Designing a minibinder against a probable 2-phosphosulfolactate phosphatase

The target was a probable 2-phosphosulfolactate phosphatase from Marinilabiliaceae.

Target sequence: MNLDVIFSWSEVTPERVKGRIAVVIDVLRATSVMVTALNNGALKVIPVLTPDEAFEYKKNNGKDILLVGERHADIIEGFDFSNSPLDMSPISVTNQTVVMTTTNGTKAIRAAEEAKELYIASFLNARSTAQILAQQDDVVLIASGSNGSFTMEDTLCMGYITNLLESELGNALGLTDAALAARQLFINAQQNLLALASQGKHYRLLKSKGLDDDIRYCFSLDSINLVCYRKNGEIVALK

Starting binder: MSEKEKIEKVKRDLKEQNESYKKRTKSRKKNFADFLFEEIDEGATVEELEELIDSFEKHLKNRKKAHKNHLKRILRKL

Computed backbone of the complex, before any changes:
């Protein structure tokens, strides 16, 4: 297996994803929200780029639609929820379609449109995702990043997944320099991921909204045993 | 589900939503207070601190509005 890592959605090109198995990661918070919603009984997640696209989807598809999303860590006017995985309770999401827009995460999913297959991962479902990836020949991990830049939390998650794959595959795993770098960053920080991640700019934005509980939740390694993937343009749980 | 079972479920869900909202809002207020003290220690200006307070107040107002809408969604299951 060959494994590459892309540190931000803005660095994705068709050549880097076409014909490959892609994984989109947005630890704080988009992919953590998607994984949690599907685990808690949401039927599917519909990623859209704009609030207008979300309103249009609800208009055209009727009932049992939740609008979820944020700009600058605040709920979008007219939406049902912000971008908090702790809002994705079974009470809220059971039998609902979640239509979602975020600053970076939904852009990352769109940037990976030409990938052969697309999985959605965070720390929450990292091991379950790695188990599916271990059967593949050519894999790329894609961090959403923040406004086109590297984020510590996404890179640490990619490093964790890379480390899991190395433990499974050993010498059968070929790493690019980017994948090796992500793995080494994770190994260096693995005793306290939050100590390193807390120095990141996006982490500080969430703290300015008092979202420390969301952050701790998003760093819960392997707390959800679920594979999430794109099927017909929709994000669903693998049954 | 019987009418009685539906009513009991809606009552339980309302109670859980209210309890969750109160607990999570209390936690966010405590976390913000701690963050504000950290910003003071790091030398933030009074203007910067006032902007953080205004932004957090707006965040709480948006949460309260969303909570009201969640209660209404639960009630509509009757």

All structures and effects on binding described here were computed predictions, not measurements.

Mutant 1. R63Y replaced an arginine on the binder's second helix that had no consistent contact with the target. With tyrosine introduced, the predicted verdict for binding was improvement, and this mutant became the parent. Y63 only grazed target D87, and binder E42 lost its salt bridge to target R204, so the contacts did not explain the gain.

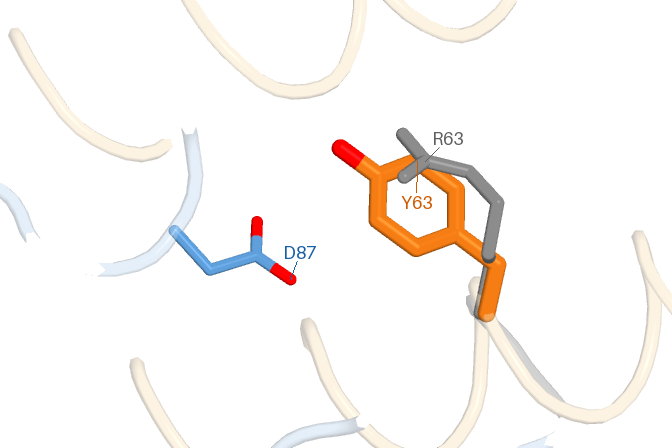
R63Y beside target D87, with the old side chain in gray, the new one in orange and the target in blue. In every panel, a dashed line is a polar contact in that particular model; the description keeps to bonds found in a majority of the models.

Mutant 2. H70E changed a second-helix histidine that rested against target F81 and S92 and hydrogen-bonded to the serine. When it was modeled, the complex was stabilized, and the mutation was carried forward. E70 kept the F81 contact and the hydrogen bond. One turn along, binder R73 gave up its salt bridge with target D80 to lie against target S92 and bond to its backbone. The benefit may have been indirect, with the new negative charge steering that arginine into a better position.

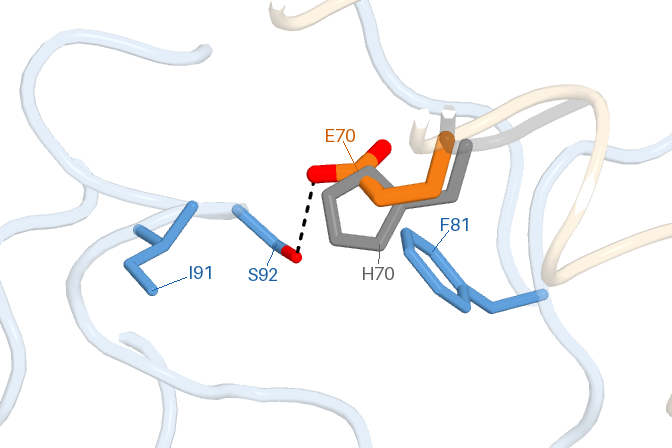
H70E with target F81, I91 and S92.

Mutant 3. R73K shortened that same arginine, which touched target L66 and S92 and bonded to the backbone of target I91 and S92. The mutant's predicted engagement with the target faded, so the parent stayed. K73 formed a salt bridge with target D80 but made none of the arginine's contacts. Positive charge alone was apparently not enough: arginine's flat guanidinium group can both pack and donate several hydrogen bonds, which lysine's compact amine does not readily copy.

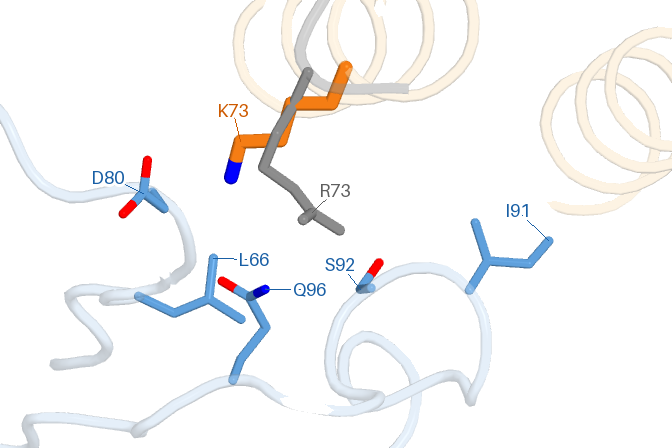
R73K among target L66, D80, I91, S92 and Q96.

Mutant 4. S20D put an acid on the first helix, replacing a serine with no regular partner on the target. The computed call was that binding stayed flat, and the mutation was not kept. D20 found no partner either, which probably explains the indifference. Binder H59 picked up a contact with target L211, to no evident benefit.

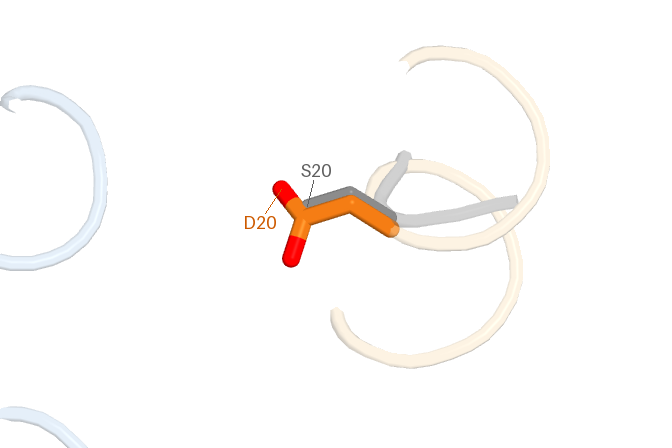
S20D, with no target residue close enough to be drawn.

Mutant 5. A66K placed a long, charged side chain on the second helix, where alanine had lightly brushed target I75 and D80. Per the model, binding moved sharply downward from the parent, and A66 was retained. The binder could no longer be placed reliably on the target, so there were no new contacts to read. A plausible inference is that alanine sat where the surfaces came close, leaving no room for lysine despite the nearby acid.

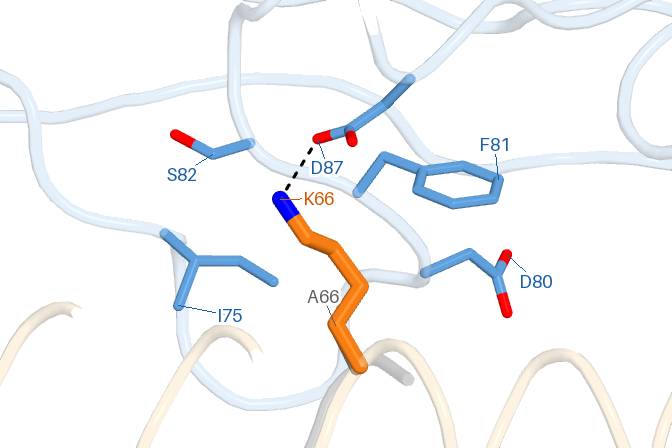
A66K with target I75, D80, F81, S82 and D87.

Mutant 6. E39I+F56I+Y63F altered both helices. On the first, E39 had formed a salt bridge with target R204; on the second, F56 had leaned on target K209 and Y63 had skimmed target D87. With all three introduced, the predicted verdict was severe impairment, and the set was dropped. No dependable binding geometry emerged. Swapping the ring at 56 for a beta-branched side chain may have hurt both packing and the helix, but a charge and a hydroxyl vanished too, so no single mutation could be blamed.

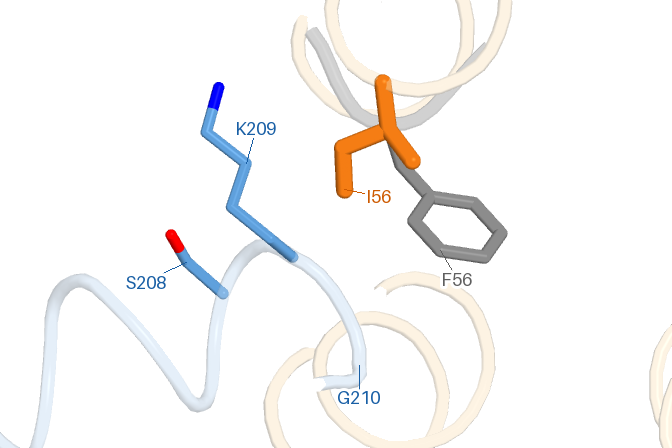
F56I laid onto the parent's pose, near target S208, K209 and G210.

Mutant 7. E38W exchanged a first-helix glutamate, salt-bridged to target K207, for a bulky aromatic. When it was modeled, the complex was essentially unaffected, and the parent stood. W38 made no lasting contact with the target. The salt bridge therefore seemed dispensable, as is common when water can solvate the charges instead.

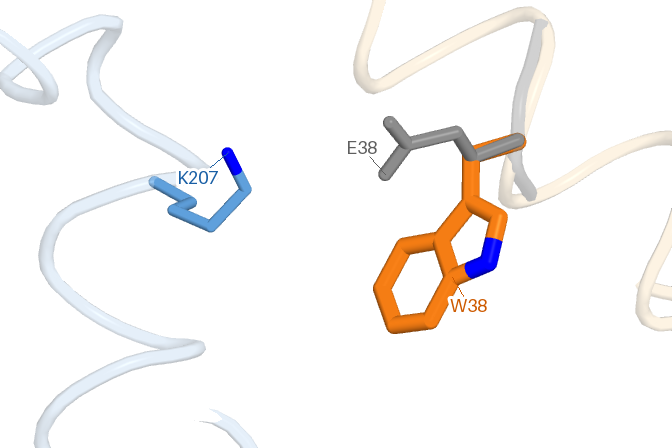
E38W next to target K207.

Mutant 8. F32N+A66M+K77M changed three residues with only glancing contacts: first-helix F32 with target S208 and G210, second-helix A66 with target I75 and D80, and C-terminal K77 with target I91. Predicted engagement faded drastically, and none was kept. The model gave no trustworthy arrangement of the complex. Crowding at 66 would agree with A66K, although removing the hydrophobic F32 could also have loosened the binder's own fold.

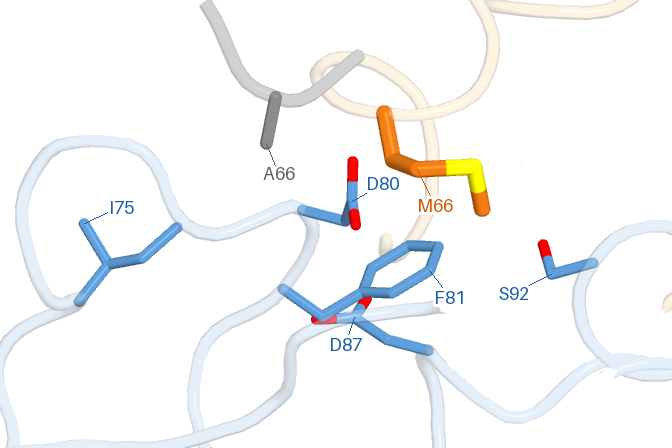
A66M with target I75, D80, F81, D87 and S92.

Mutant 9. D13L made a first-helix residue hydrophobic where it lay against target I91. The computed call was that binding went down, so D13 stayed. Leucine still touched I91, but binder I74 lost its hold on that residue. Pairing leucine with isoleucine is chemically reasonable, yet here it may simply have displaced an existing hydrophobic contact.

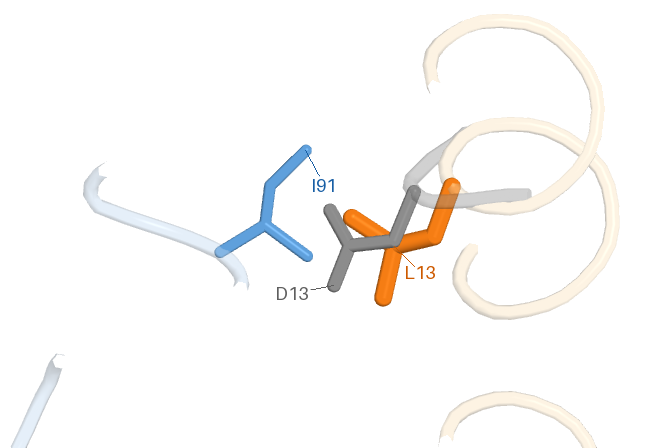
D13L beside target I91.

Mutant 10. K77A trimmed the lysine near the end of the second helix, which only just reached target I91. Per the model, binding moved neither up nor down to any clear degree, and the parent was unchanged. A77 had no persistent target contact, and binder R73 slipped off target L66. Neither that contact nor the lysine appeared essential.

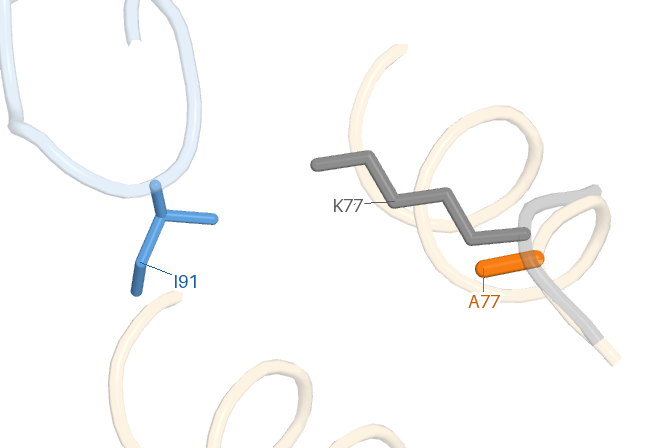
K77A beside target I91.

Mutant 11. N31L+F32D+F35G rewrote a patch of the first helix. N31 had bonded to the backbone of target G210 and nestled against G210 and D212, F32 had grazed target S208 and G210, and F35 had covered target R204, K207 and S208. With these introduced, the predicted verdict was heavy impairment, and the mutant was discarded. Its position on the target was too uncertain to interpret. Losing a hydrogen-bonding amide and two rings, while adding helix-weakening glycine, could have damaged both interface and fold, though the effects could not be separated.

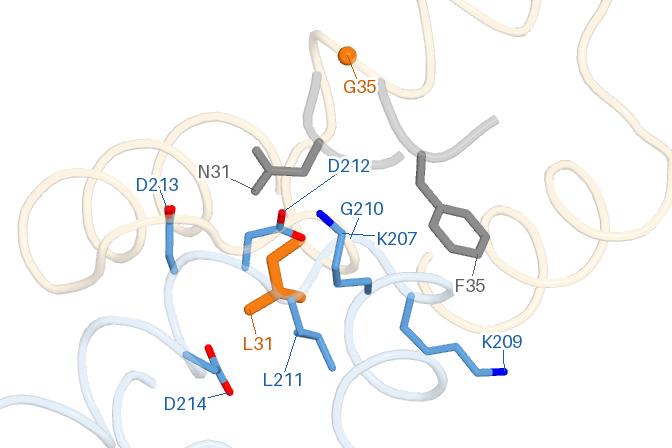
N31L and F35G laid onto the parent's pose, with target K207 and K209 through D214.

Mutant 12. R24Q+N69K+E70Q removed a first-helix arginine that touched target L86, bonded to its backbone and paired with target D87. On the second helix, N69 had no settled partner, while E70 touched target F81 and bonded to target S92. When the trio was modeled, the complex was about as stable as before, and the parent was kept. Q24 bonded to target D213, and K69 reached the backbone of target G78 and formed a salt bridge with target D80. Q70 held F81 but lost the S92 bond, while binder R73 traded packing against S92 for a bond to target Q96. Gains and losses may have canceled.

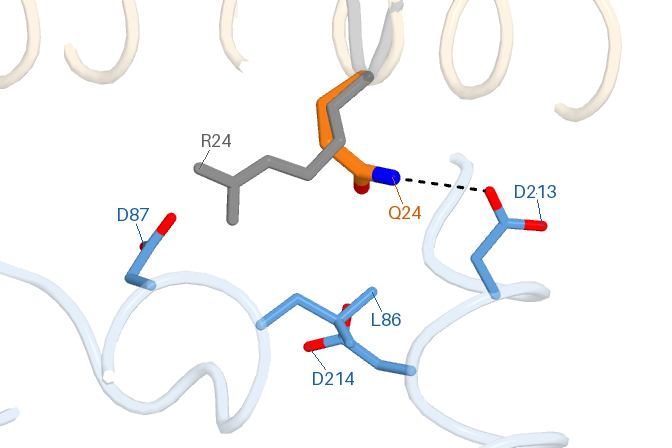
R24Q with target L86, D87, D213 and D214.

Mutant 13. E39N neutralized the first-helix glutamate that paired with target R204. The mutant's predicted engagement remained steady, and it was not adopted. N39 made only faint contact with R204, suggesting that this salt bridge, like its neighbor at 38, contributed little. Its loss alone was thus an unlikely explanation for mutant 6.

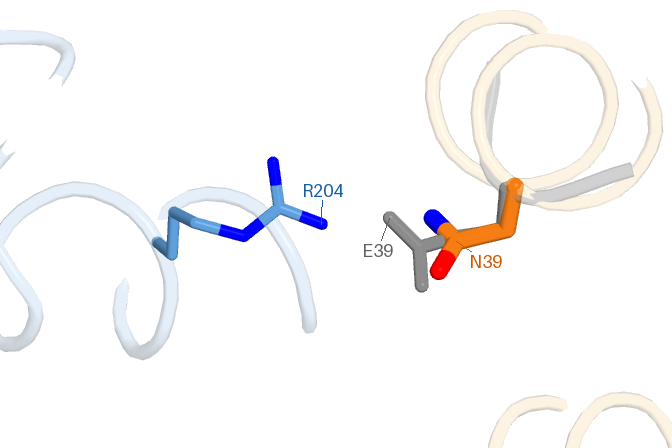
E39N next to target R204.

Mutant 14. R24Q+N62G+K77R again removed the arginine facing target L86 and D87, along with second-helix N62, which lay against target I75, and K77, which brushed target I91. The computed call was that binding went up, and this became the parent. Q24 bonded to target D213, G62 kept a trace of contact with I75, and R77 bonded to the backbone of I91. Binder H59 gained contact with target L211 and binder K65 paired with target E77, while binder R73 stopped packing against target S92. Glycine may have let the helix settle differently while R77 secured its end, but no mutation was tested alone.

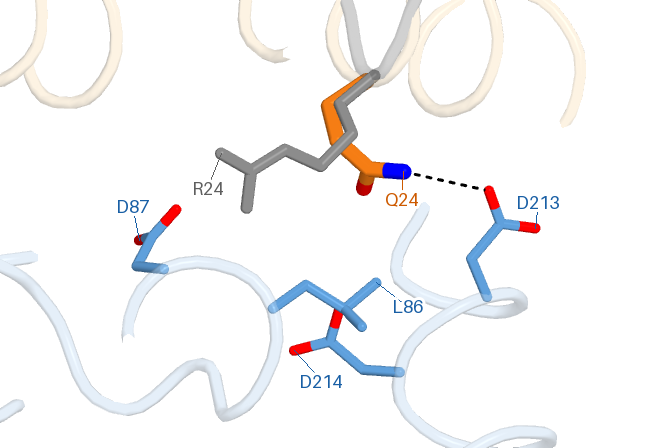
R24Q shown against target L86, D87, D213 and D214.

Mutant 15. R73N put a short amide in place of the arginine that, in the new parent, touched target L66 and bonded to the backbone of target S92. Per the model, binding moved downward, so R73 remained. N73 made no stable target contact, and binder Q24 lost its bond to target D213. Together with R73K, this suggested that the site needed both arginine's reach and its head group.

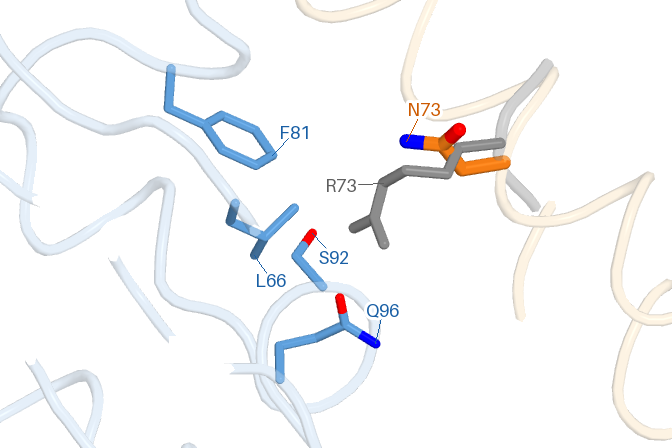
R73N with target L66, F81, S92 and Q96.

Mutant 16. S27N enlarged a first-helix serine that hydrogen-bonded to target D213. With asparagine introduced, the predicted verdict was no real change, and serine was retained. N27 preserved the bond and added some packing against D213. Either small donor seemed able to satisfy this carboxylate.

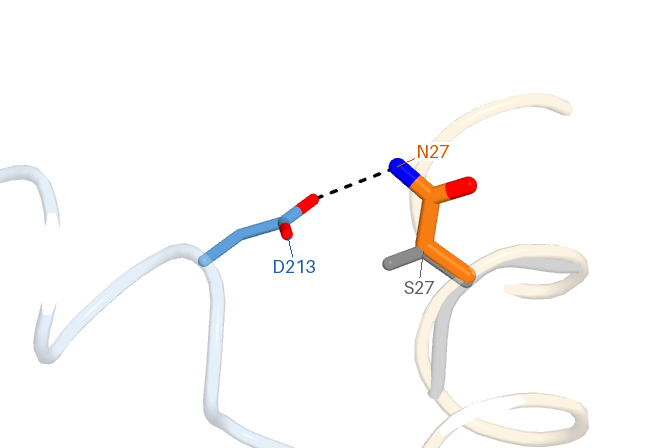
S27N beside target D213.

Mutant 17. S27G+R28Q+L52W changed the serine bonded to target D213, the adjacent arginine lying across target G210 and L211, and a second-helix leucine just touching target S208. When modeled, the complex was destabilized, and the parent stayed. G27 lost contact, Q28 kept both partners and W52 pressed against S208. New contacts linked binder K58, Y63 and E70 to target D74, D87 and S92, respectively, but the hydrogen bonds from binder Q24 to target D213 and binder H59 to target D74 disappeared. Depriving D213 of both donors was a plausible cost, though the three mutations were not separated.

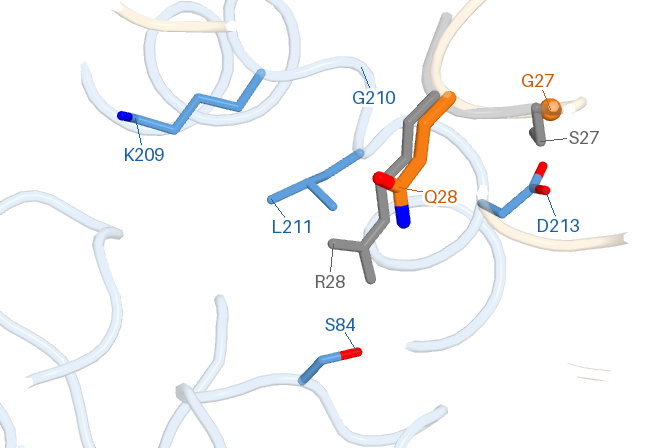
R28Q and S27G with target S84, K209, G210, L211 and D213.

The best design overall was mutant 14, carrying R24Q+N62G+R63Y+H70E+K77R. It was predicted to bind far better than the starting binder, with a confidently modeled interface.

Final binder: MSEKEKIEKVKRDLKEQNESYKKQTKSRKKNFADFLFEEIDEGATVEELEELIDSFEKHLKGYKKAHKNELKRILRRL

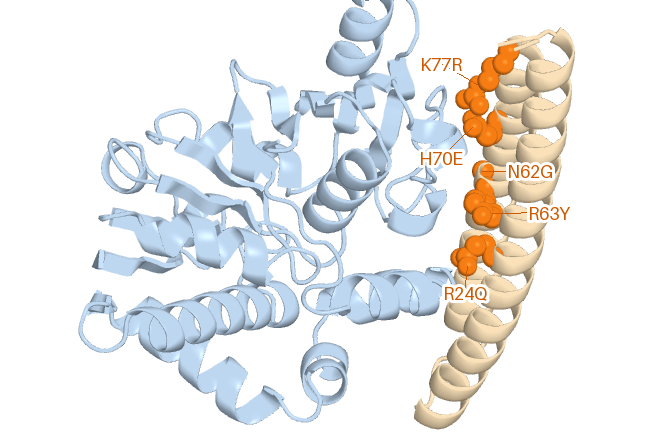
The whole final complex, with the target in pale blue, the binder in pale orange and the side chains that differ from the start as orange spheres.

Around target F81, I91 and S92, the predictions favored a binder with glutamate over histidine at 70 and arginine over lysine or asparagine at 73. Aspartate did better than leucine at binder position 13, leaving binder I74 against target I91. Tyrosine was preferred to arginine at 63 for unclear reasons, and binder Q24, G62 and R77 were favored as a set.

Along target residues 207 to 213, the favored design offered hydrogen-bond donors at 24 and 27 for target D213, with serine or asparagine serving at 27. It also used binder N31 for the backbone of target G210, and the rings of binder F35, F56 and H59 against the stretch from target K207 to L211. Support for these came mostly from contacts and combined mutations, so their individual weights remained uncertain.

The predictions argued against a large side chain in place of binder A66, and against the combinations that stripped phenylalanine from 32, 35 or 56. Binder positions 20, 38 and 39 tolerated the single changes tried, even where a salt bridge was lost.